A binder for this site has two kinds of chemistry to satisfy at once: a helical face rich in leucine, and beside it a polar strand lined with threonine, serine and glutamate. The site belongs to an HTH asnC-type domain-containing protein from Actinomycetota, and the binder was a 123-residue nanobody. All structures and binding effects described here were computed, and none was measured in a laboratory.

Target sequence: MDEKDRMILACLREDGRMANTRIAERVGLTERTVRKRLQRLTQDQGLKVLPVIDPDLIGLDTCIYVGFNVERSKLQQVAARVAAMPEVRYLAHVAGPWDLLAEAFLGSREHLADFLLKEIGELEGVTSTETINVLRIAKFGYEWEVPDVTKEHLPEHSIAHPEG

Starting nanobody: QVQLQESGGGLVQAGGSLRLTCALSERISSFRDLGWFRQPPGKEREFVASLLVQFDLPHYTDSVKGRFTISRDNAENTLYLQMNSLKTEDTAVYYCAAARGLVYGREEYYDYWGQGTQVTVSS

In silico complex, binder last:
């Protein structure tokens, strides 16, 4: 991934529907070159351009986090089953008071009850869970800025602190 | 030290009602899962009902569904089991239990237990 690729990604982060001609103007490339770079990024390097929507617009107005304590021998099996649940958007192995942490979105009290009692409560190997209700989402975005690594490669030893 | 104390057991005729009470030494909100279990004569202890405290969401074993109601009173730090339409099969020592996490009625994971109260249902 070179600097021009990073500039293209920054354009798409600003507007995922930005036309190739507009990207080309911004990054100083031809439209054809932008198209070829986007094809490579998408096909070879895992770029995906997906809509990000407010869950409320599709009726998923309740967000919870679920921490899991799991028997050691069942950890991978439980993680695989939780990852497959459509309510679960994020699942991680974590250090701390839990073994796994999941984020789930739900659309009703009945959906919440079924999720907790039937999906989670019947999992073999889960010894306990803890839930945190999200009262309000203050920031909802997974846009990443492409890091500027050129600053991190500057030699630190070439700059001294004079004490005068 | 957490203490749970059941009361309200006794002798009742089939078809009758009893209300069991469990007094907790801590606020109900410090627990995530509160449960009732029972041990019938000569049998292992079995799950009756639980309450997922954060959601006020009850869960019952099939044999008591529609007849028993689990509830709580936060101000009195008290868990209840209202037992209606009692059957001779409901004869057991009843225990209340509490857990710091959601354990979904899985007996081995409840942290704290009461001493039990006898319920006897005569025909």
């Amino acid at each position: 991934m070179d600097e021009k690729d990073r500039m293209i990604l920054a354009c798409l982060r600003e507007d995922g529907r930005m036309a190739n001609t507009r990207i080309a103007e911004r990054v100083g490339l031809t439209e054809r070159t932008v198209r070829k770079r986007l094809q490579r990024l998408t096909q070879d390097q895992g770029l995906k351009v997906l809509p990000v929507i407010d869950p409320d617009l599709i009726g998923l107005d309740t967000c919870i986090y679920v921490g899991f304590n799991v028997e050691r021998s069942k950890l991978q099996q439980v993680a695989a089953r939780v990852a497959a649940m459509p309510e679960v958007r994020y699942l991680a192995h974590v250090a701390g008071p839990w073994d796994l942490l999941a984020e789930a979105f739900l659309g009703s009290r009945e959906h919440l009850a079924d999720f907790l009692l039937k999906e989670i409560g019947e999992l073999e190997g889960v010894t306990s869970t803890e839930t945190i209700n999200v009262l309000r989402i203050a920031k909802f975005g997974y846009e990443w800025e492409v890091p500027d690594v050129t600053k991190e490669h500057l030699p630190e030893h070439s700059i001294a602190h004079p004490e005068g | 030290q957490v203490q749970l104390q059941e009361s309200g057991g006794g002798l009742v005729q089939a078809g009758g009602s009893l209300r069991l009470t469990c007094a907790l030494s801590e606020r109900i909100s410090s627990f995530r899962d509160l449960g009732w279990f029972r041990q019938p004569p000569g049998k292992e202890r079995e799950f009756v009902a639980s309450l997922l405290v954060q959601f006020d969401l009850p869960h019952y074993t099939d044999s008591v569904k529609g007849r028993f109601t689990i509830s709580r009173d936060n101000a009195e730090n008290t868990l209840y089991l209202q037992m209606n339409s009692l059957k001779t099969e409901d004869t057991a020592v009843y225990y209340c239990a509490a857990a710091r996490g959601l354990v979904y009625g899985r007996e081995e994971y409840y942290d704290y237990w009461g001493q039990g109260t006898q319920v006897t249902v005569s025909s």

Numbering runs sequentially along each chain and follows no antibody scheme. At the start, CDR2 lay mostly against the helical face, while CDR1 and CDR3 reached the strand. Each mutant was built on the best nanobody so far, which I'll call the template.

Leu57Phe changed a CDR2 leucine that rested on target Ala113 and Leu117. This mutant was predicted to bind more avidly than the starting design and became the template. The ring lay against target Arg109, Leu112 and Ala113, and its broader surface probably outweighed the loss of hydrogen bonds from binder Gln54 and Asp56.

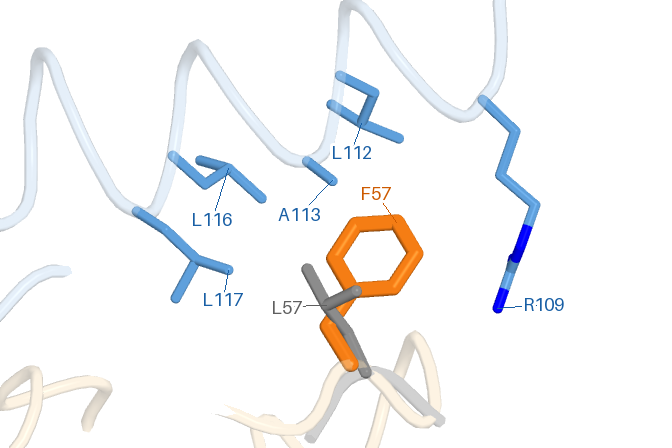
Leu57Phe beside target Arg109, Leu112, Ala113 and Leu117, with the old side chain gray, the new one orange and target residues blue. Each close-up shows one of several predicted models, with close polar atoms joined by dashes; the text counts only contacts that most of the models share.

Gln54Glu/Phe57Leu took that ring off the helix and replaced a glutamine that hydrogen-bonded to the backbone of target Thr131. Basically, the pair pushed predicted binding downward. No reliable pose emerged. Undoing the phenylalanine could account for the drop, so the glutamate's own effect remained unknown.

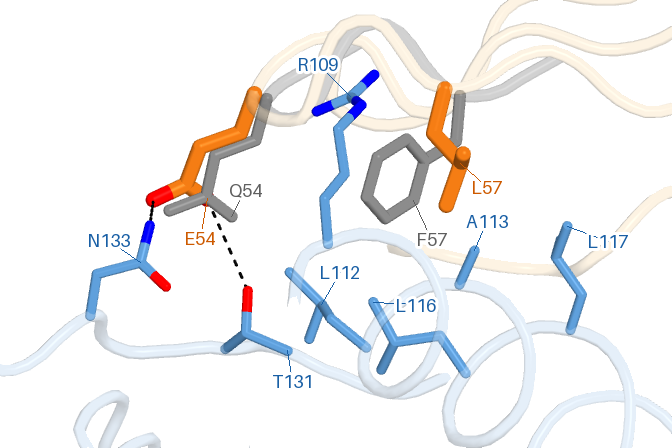
Gln54Glu/Phe57Leu near target Arg109, Leu112, Ala113, Thr131 and Asn133.

Leu52Val/Tyr109Pro altered a leucine touching target Leu116 and Leu117, and a CDR3 tyrosine that lay on target Thr127 and hydrogen-bonded to Glu71. In the model, this variant performed far worse than the template and could not be placed with confidence. Valine has less reach, and proline lacks the phenol and restricts the backbone, so either could have hurt.

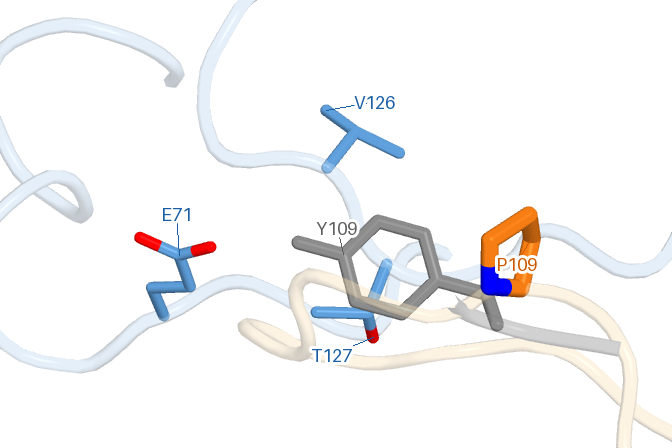
Tyr109Pro overlaid on the template's pose, near target Glu71, Val126 and Thr127.

Arg32Gln/Leu52Tyr enlarged the same leucine and replaced the CDR1 arginine that formed a salt bridge with target Glu130. After these mutations, computed affinity was much lower, with no trustworthy pose. Lost charge pairing and crowding at the helix were both plausible causes.

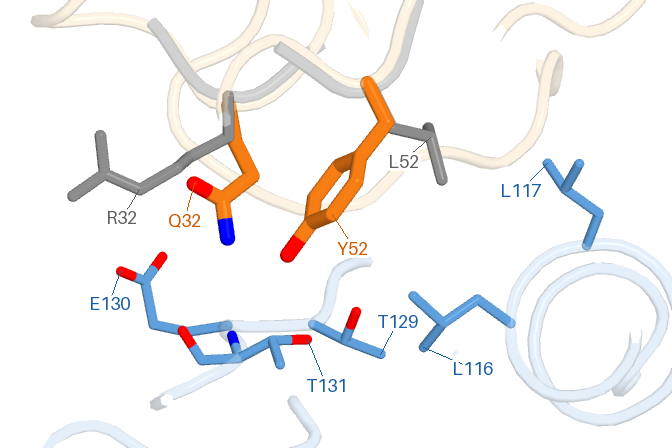
Arg32Gln/Leu52Tyr overlaid on the template's pose, near target Leu116, Leu117 and Glu130.

Arg106Lys exchanged a CDR3 arginine that hydrogen-bonded to the backbone of target Leu123 and Val126. Built on this template, it was predicted to be the weaker binder by far. Its placement was uncertain, and since lysine keeps the charge and can also donate hydrogen bonds, the contacts did not explain so large a drop.

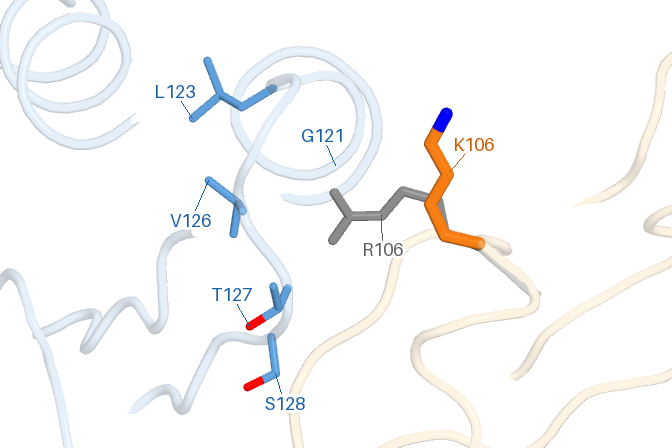
Arg106Lys overlaid on the template's pose, near target Gly121, Leu123 and Val126.

Arg32Asn/Leu102Met replaced the partner of target Glu130 along with a CDR3 leucine that leaned on target Thr129 and paired with it backbone to backbone. Interaction was expected to be strongly disfavoured, and no convincing complex emerged. Asparagine could not have kept the salt bridge, but methionine may have shared the blame.

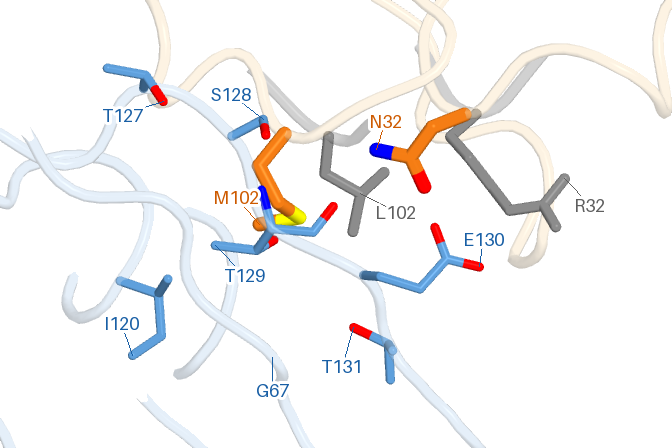
Arg32Asn/Leu102Met overlaid on the template's pose, near target Thr129, Glu130 and Thr131.

Phe57Leu/Leu102Asp removed the ring from target Arg109, Leu112 and Ala113, and put an acid in place of the leucine on Thr129. This mutant was predicted to bind more avidly and became the template. Leu57 returned to target Ala113 and Leu117, and Asp102 kept only the backbone pairing. Binder Asp56 regained its bond to target Arg109, while binder Arg32 lost its salt bridge. Since only Asp102 now differed from the starting design, it earned the credit, perhaps because a polar group suited the strand, though the contacts showed no clear cause.

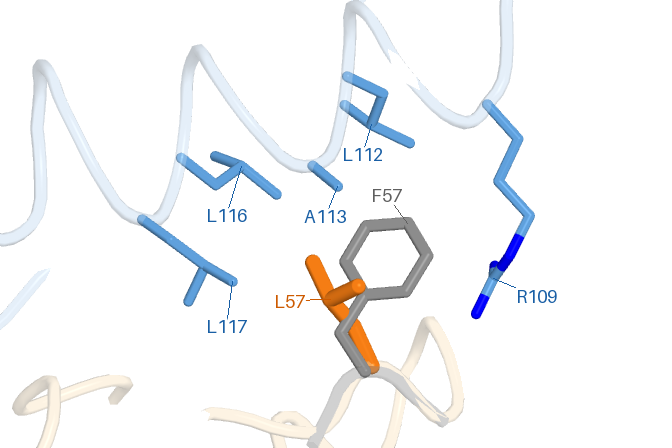
Phe57Leu beside target Arg109, Leu112, Ala113 and Leu117.

Tyr109Gln changed only the tyrosine that touched target Glu71 and Thr127. It pushed modelled binding sharply downward and left the pose unresolved. Glutamine can form hydrogen bonds too, which suggested that the ring's reach or rigidity mattered.

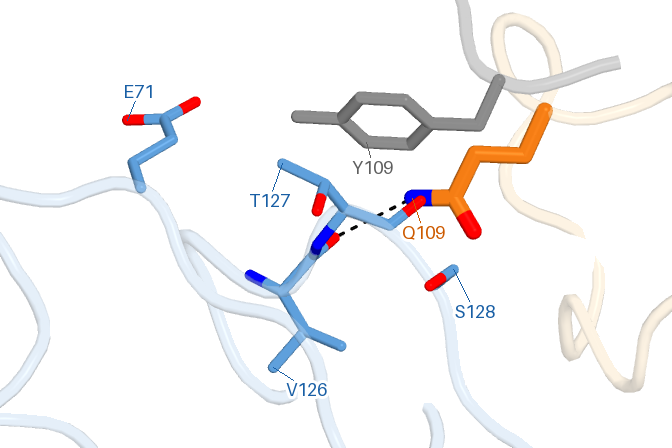
Tyr109Gln near target Glu71 and Thr127.

Leu57Phe/Tyr104Leu replaced the leucine on target Ala113 and Leu117, plus a tyrosine that nestled against target Leu116, Ile120, Gly121 and Thr129 and hydrogen-bonded to that threonine. The variant performed worse than the template in the prediction. Phe57 covered target Arg109, Leu112, Ala113 and Leu116, but Leu104 only grazed the helix. As phenylalanine had helped before, the likelier cause was losing a tyrosine that spanned helix and strand.

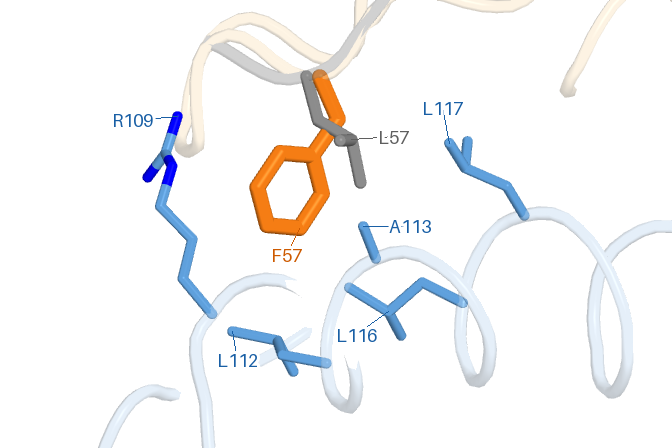
Leu57Phe beside target Arg109, Leu112, Ala113 and Leu116.

Arg32Gly/Tyr104Gly removed that same tyrosine side chain and the arginine resting on target Glu130. Afterwards, predicted affinity was far lower, and no dependable pose remained. The glycines probably gave up contact surface and may have loosened both loops.

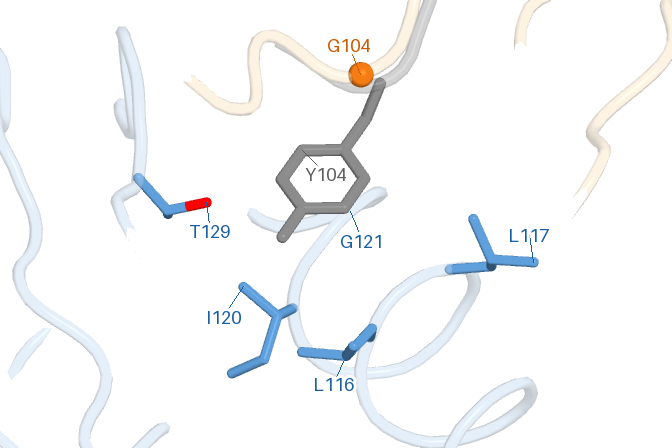
Tyr104Gly near target Leu116, Ile120, Gly121 and Thr129.

Asp102Asn turned the acid whose backbone paired with target Thr129 into an amide. Compared with the template, it was computed to be a much weaker binder, with uncertain placement. The two residues are similar in shape, so charge or hydrogen-bonding pattern may have mattered. Still, neutral leucine had been tolerated here, and the contacts left the result unexplained.

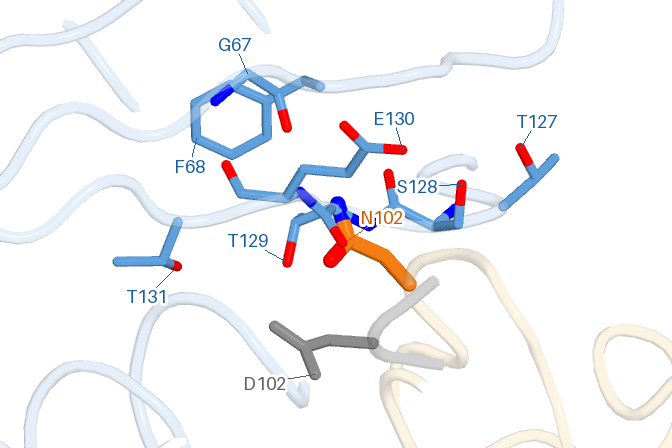
Asp102Asn overlaid on the template's pose, near target Thr129, Glu130 and Thr131.

Leu57Gln/Asp102Trp made the residue on target Ala113 and Leu117 polar, and the one paired with Thr129 bulky. Under this combination, interaction was predicted to be heavily disfavoured. Without a credible pose, a poorer hydrophobic match at the helix could not be told apart from crowding at the strand.

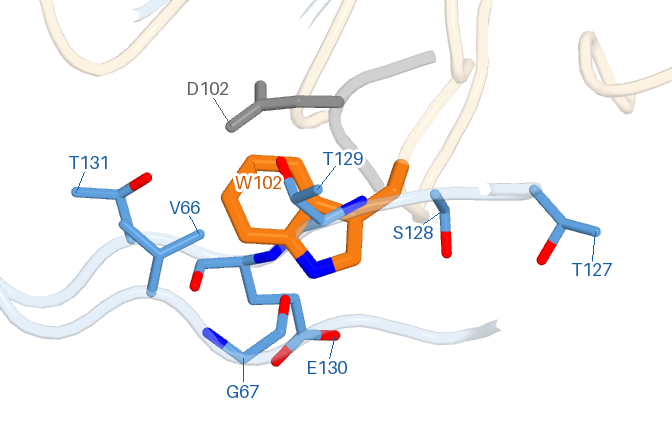
Asp102Trp overlaid on the template's pose, near target Gly67, Thr129 and Thr131.

Phe55Ser/Asp102Ser changed the same aspartate and a CDR2 phenylalanine that contacted target Leu112, Leu116, Thr131 and Asn133, with a backbone hydrogen bond to Arg109. This mutant was expected to bind far less avidly than the template. Its pose was unclear. Serine probably could not cover the ring's surface, although losing the acid may also have been costly.

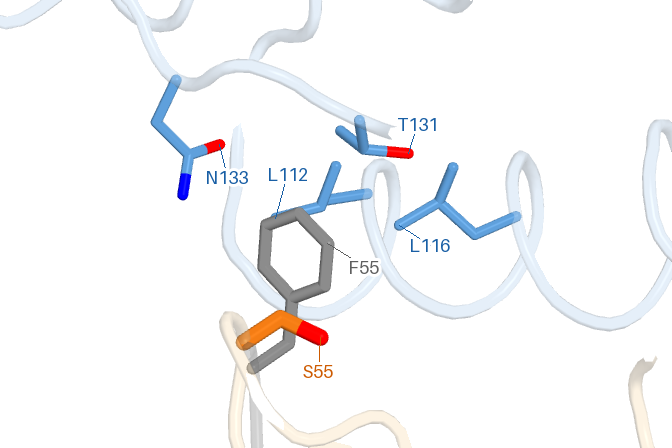
Phe55Ser near target Leu112, Leu116, Thr131 and Asn133.

Phe55Ser/Arg106Ser removed that ring together with the arginine then bonded to the backbone of target Gly121, Leu123 and Val126. The pair drove computed binding steeply downward and gave no settled pose. Shortening contact residues in two loops at once was the likely reason, with neither mutation isolated.

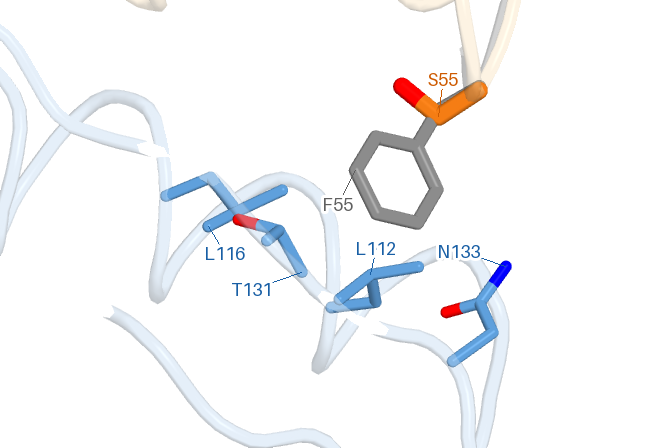
Phe55Ser overlaid on the template's pose, near target Leu112, Leu116, Thr131 and Asn133.

Leu52Pro/Gly101Trp replaced the leucine on target Leu116 and a CDR3 glycine that just brushed target Ser128 and Thr129. In the model, it performed far worse than the template and could not be positioned reliably. Proline may have distorted CDR2, or tryptophan may have lacked room beside the strand.

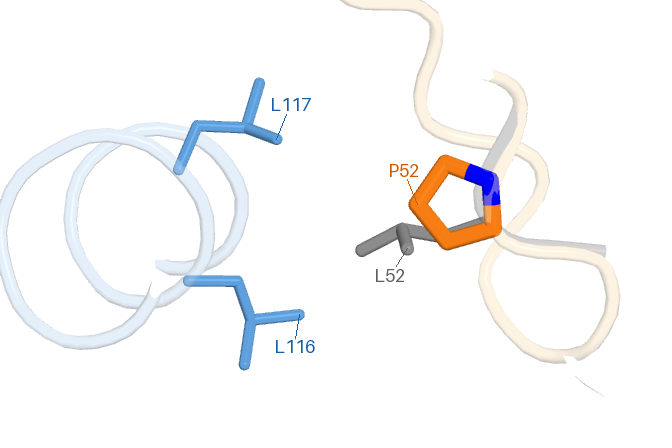
Leu52Pro overlaid on the template's pose, near target Leu116 and Leu117.

Gly101Ser/Arg106Lys gave that glycine a small side chain and again exchanged the arginine bonded to target Gly121, Leu123 and Val126. After these mutations, predicted affinity was higher, and both were carried forward. Ser101 lightly touched target Ser128, Thr129 and Glu130, while Lys106 kept the bonds to Leu123 and Val126. Binder Arg32 moved from target Glu130 to bond with the Thr131 backbone. Lysine alone had fared badly on an earlier template, so its effect apparently depended on context, whether Ser101 or the intervening mutations.

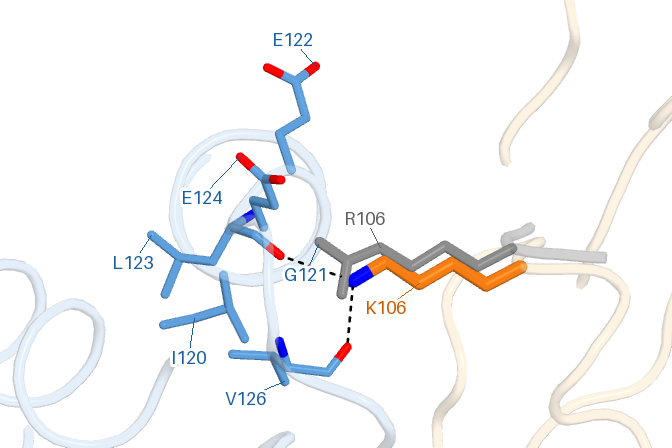
Arg106Lys near target Gly121, Leu123 and Val126.

Leu57Phe/Asp102Glu enlarged the leucine on target Ala113 and Leu117 and lengthened the acid paired with Thr129. It was predicted to be the stronger binder and became the template. Phe57 lay across target Arg109, Leu112, Ala113 and Leu116. Glu102 kept the backbone pairing, stretched along target Thr129, Glu130 and Thr131, and hydrogen-bonded to both threonines and the Thr131 backbone. Binder Gln54 gained a bond to the backbone of target Asn133, while binder Lys106 and Tyr109 lost theirs to target Leu123 and Glu71, respectively. The ring's coverage and the acid's longer reach could both have contributed.

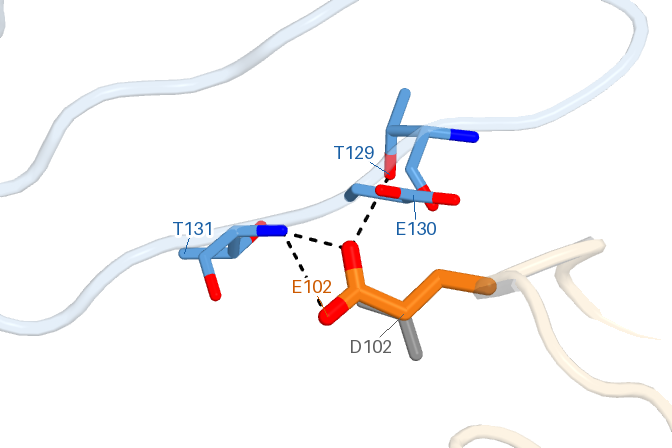
Asp102Glu beside target Thr129, Glu130 and Thr131.

Asp56Glu/Val103Asn changed an aspartate that skimmed target Arg109 and a valine in faint contact with target Thr127 and Ser128. Interaction was expected to be disfavoured relative to the template. Both new residues stayed just as peripheral. Binder Tyr104 picked up target Leu117 and binder Gln54 lost its bond to target Asn133, so the cost may have been indirect.

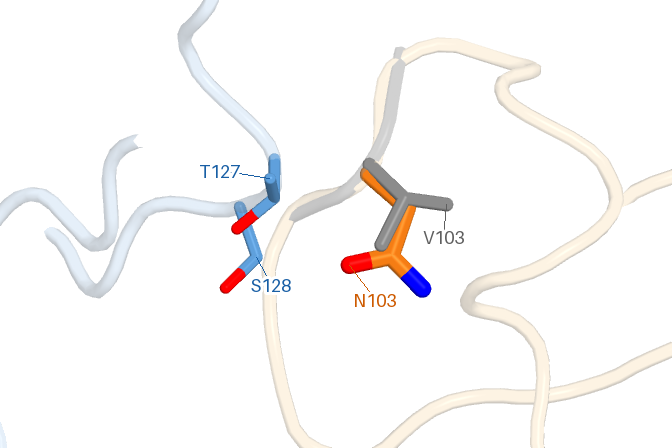
Val103Asn near target Thr127 and Ser128.

The best design overall therefore carried Leu57Phe/Gly101Ser/Leu102Glu/Arg106Lys relative to the start. It was predicted to bind far better than the starting nanobody, with a confidently modelled interface.

Final nanobody: QVQLQESGGGLVQAGGSLRLTCALSERISSFRDLGWFRQPPGKEREFVASLLVQFDFPHYTDSVKGRFTISRDNAENTLYLQMNSLKTEDTAVYYCAAARSEVYGKEEYYDYWGQGTQVTVSS

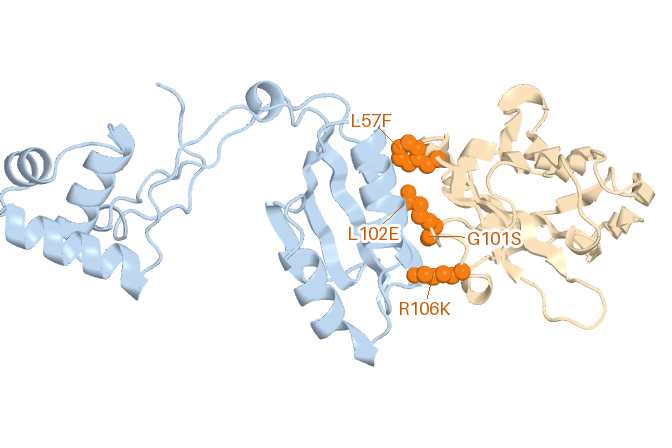
The final complex, with the target pale blue, the nanobody pale orange and the side chains of Leu57Phe/Gly101Ser/Leu102Glu/Arg106Lys as orange spheres.

Taken together, the predictions favoured hydrophobic cover on the target helix from Arg109 to Leu117, supplied by binder Leu52, Phe55 and Phe57, with Tyr104 bridging to the strand. Along target Thr129 to Thr131, they favoured backbone pairing and an acid at binder position 102, where glutamate reached both threonines, supported by binder Arg32 and Gln54. They also favoured keeping binder Tyr109 and a long, basic hydrogen-bond donor at 106, with lysine succeeding only in designs that also had Ser101 and an acid at 102.

The clearest things to avoid, each tested alone, were asparagine at 102 and glutamine at 109. Combined mutations also argued, less directly, against removing the rings at 55 and 104, replacing Arg32 or Leu52, and putting tryptophan at 101 or 102.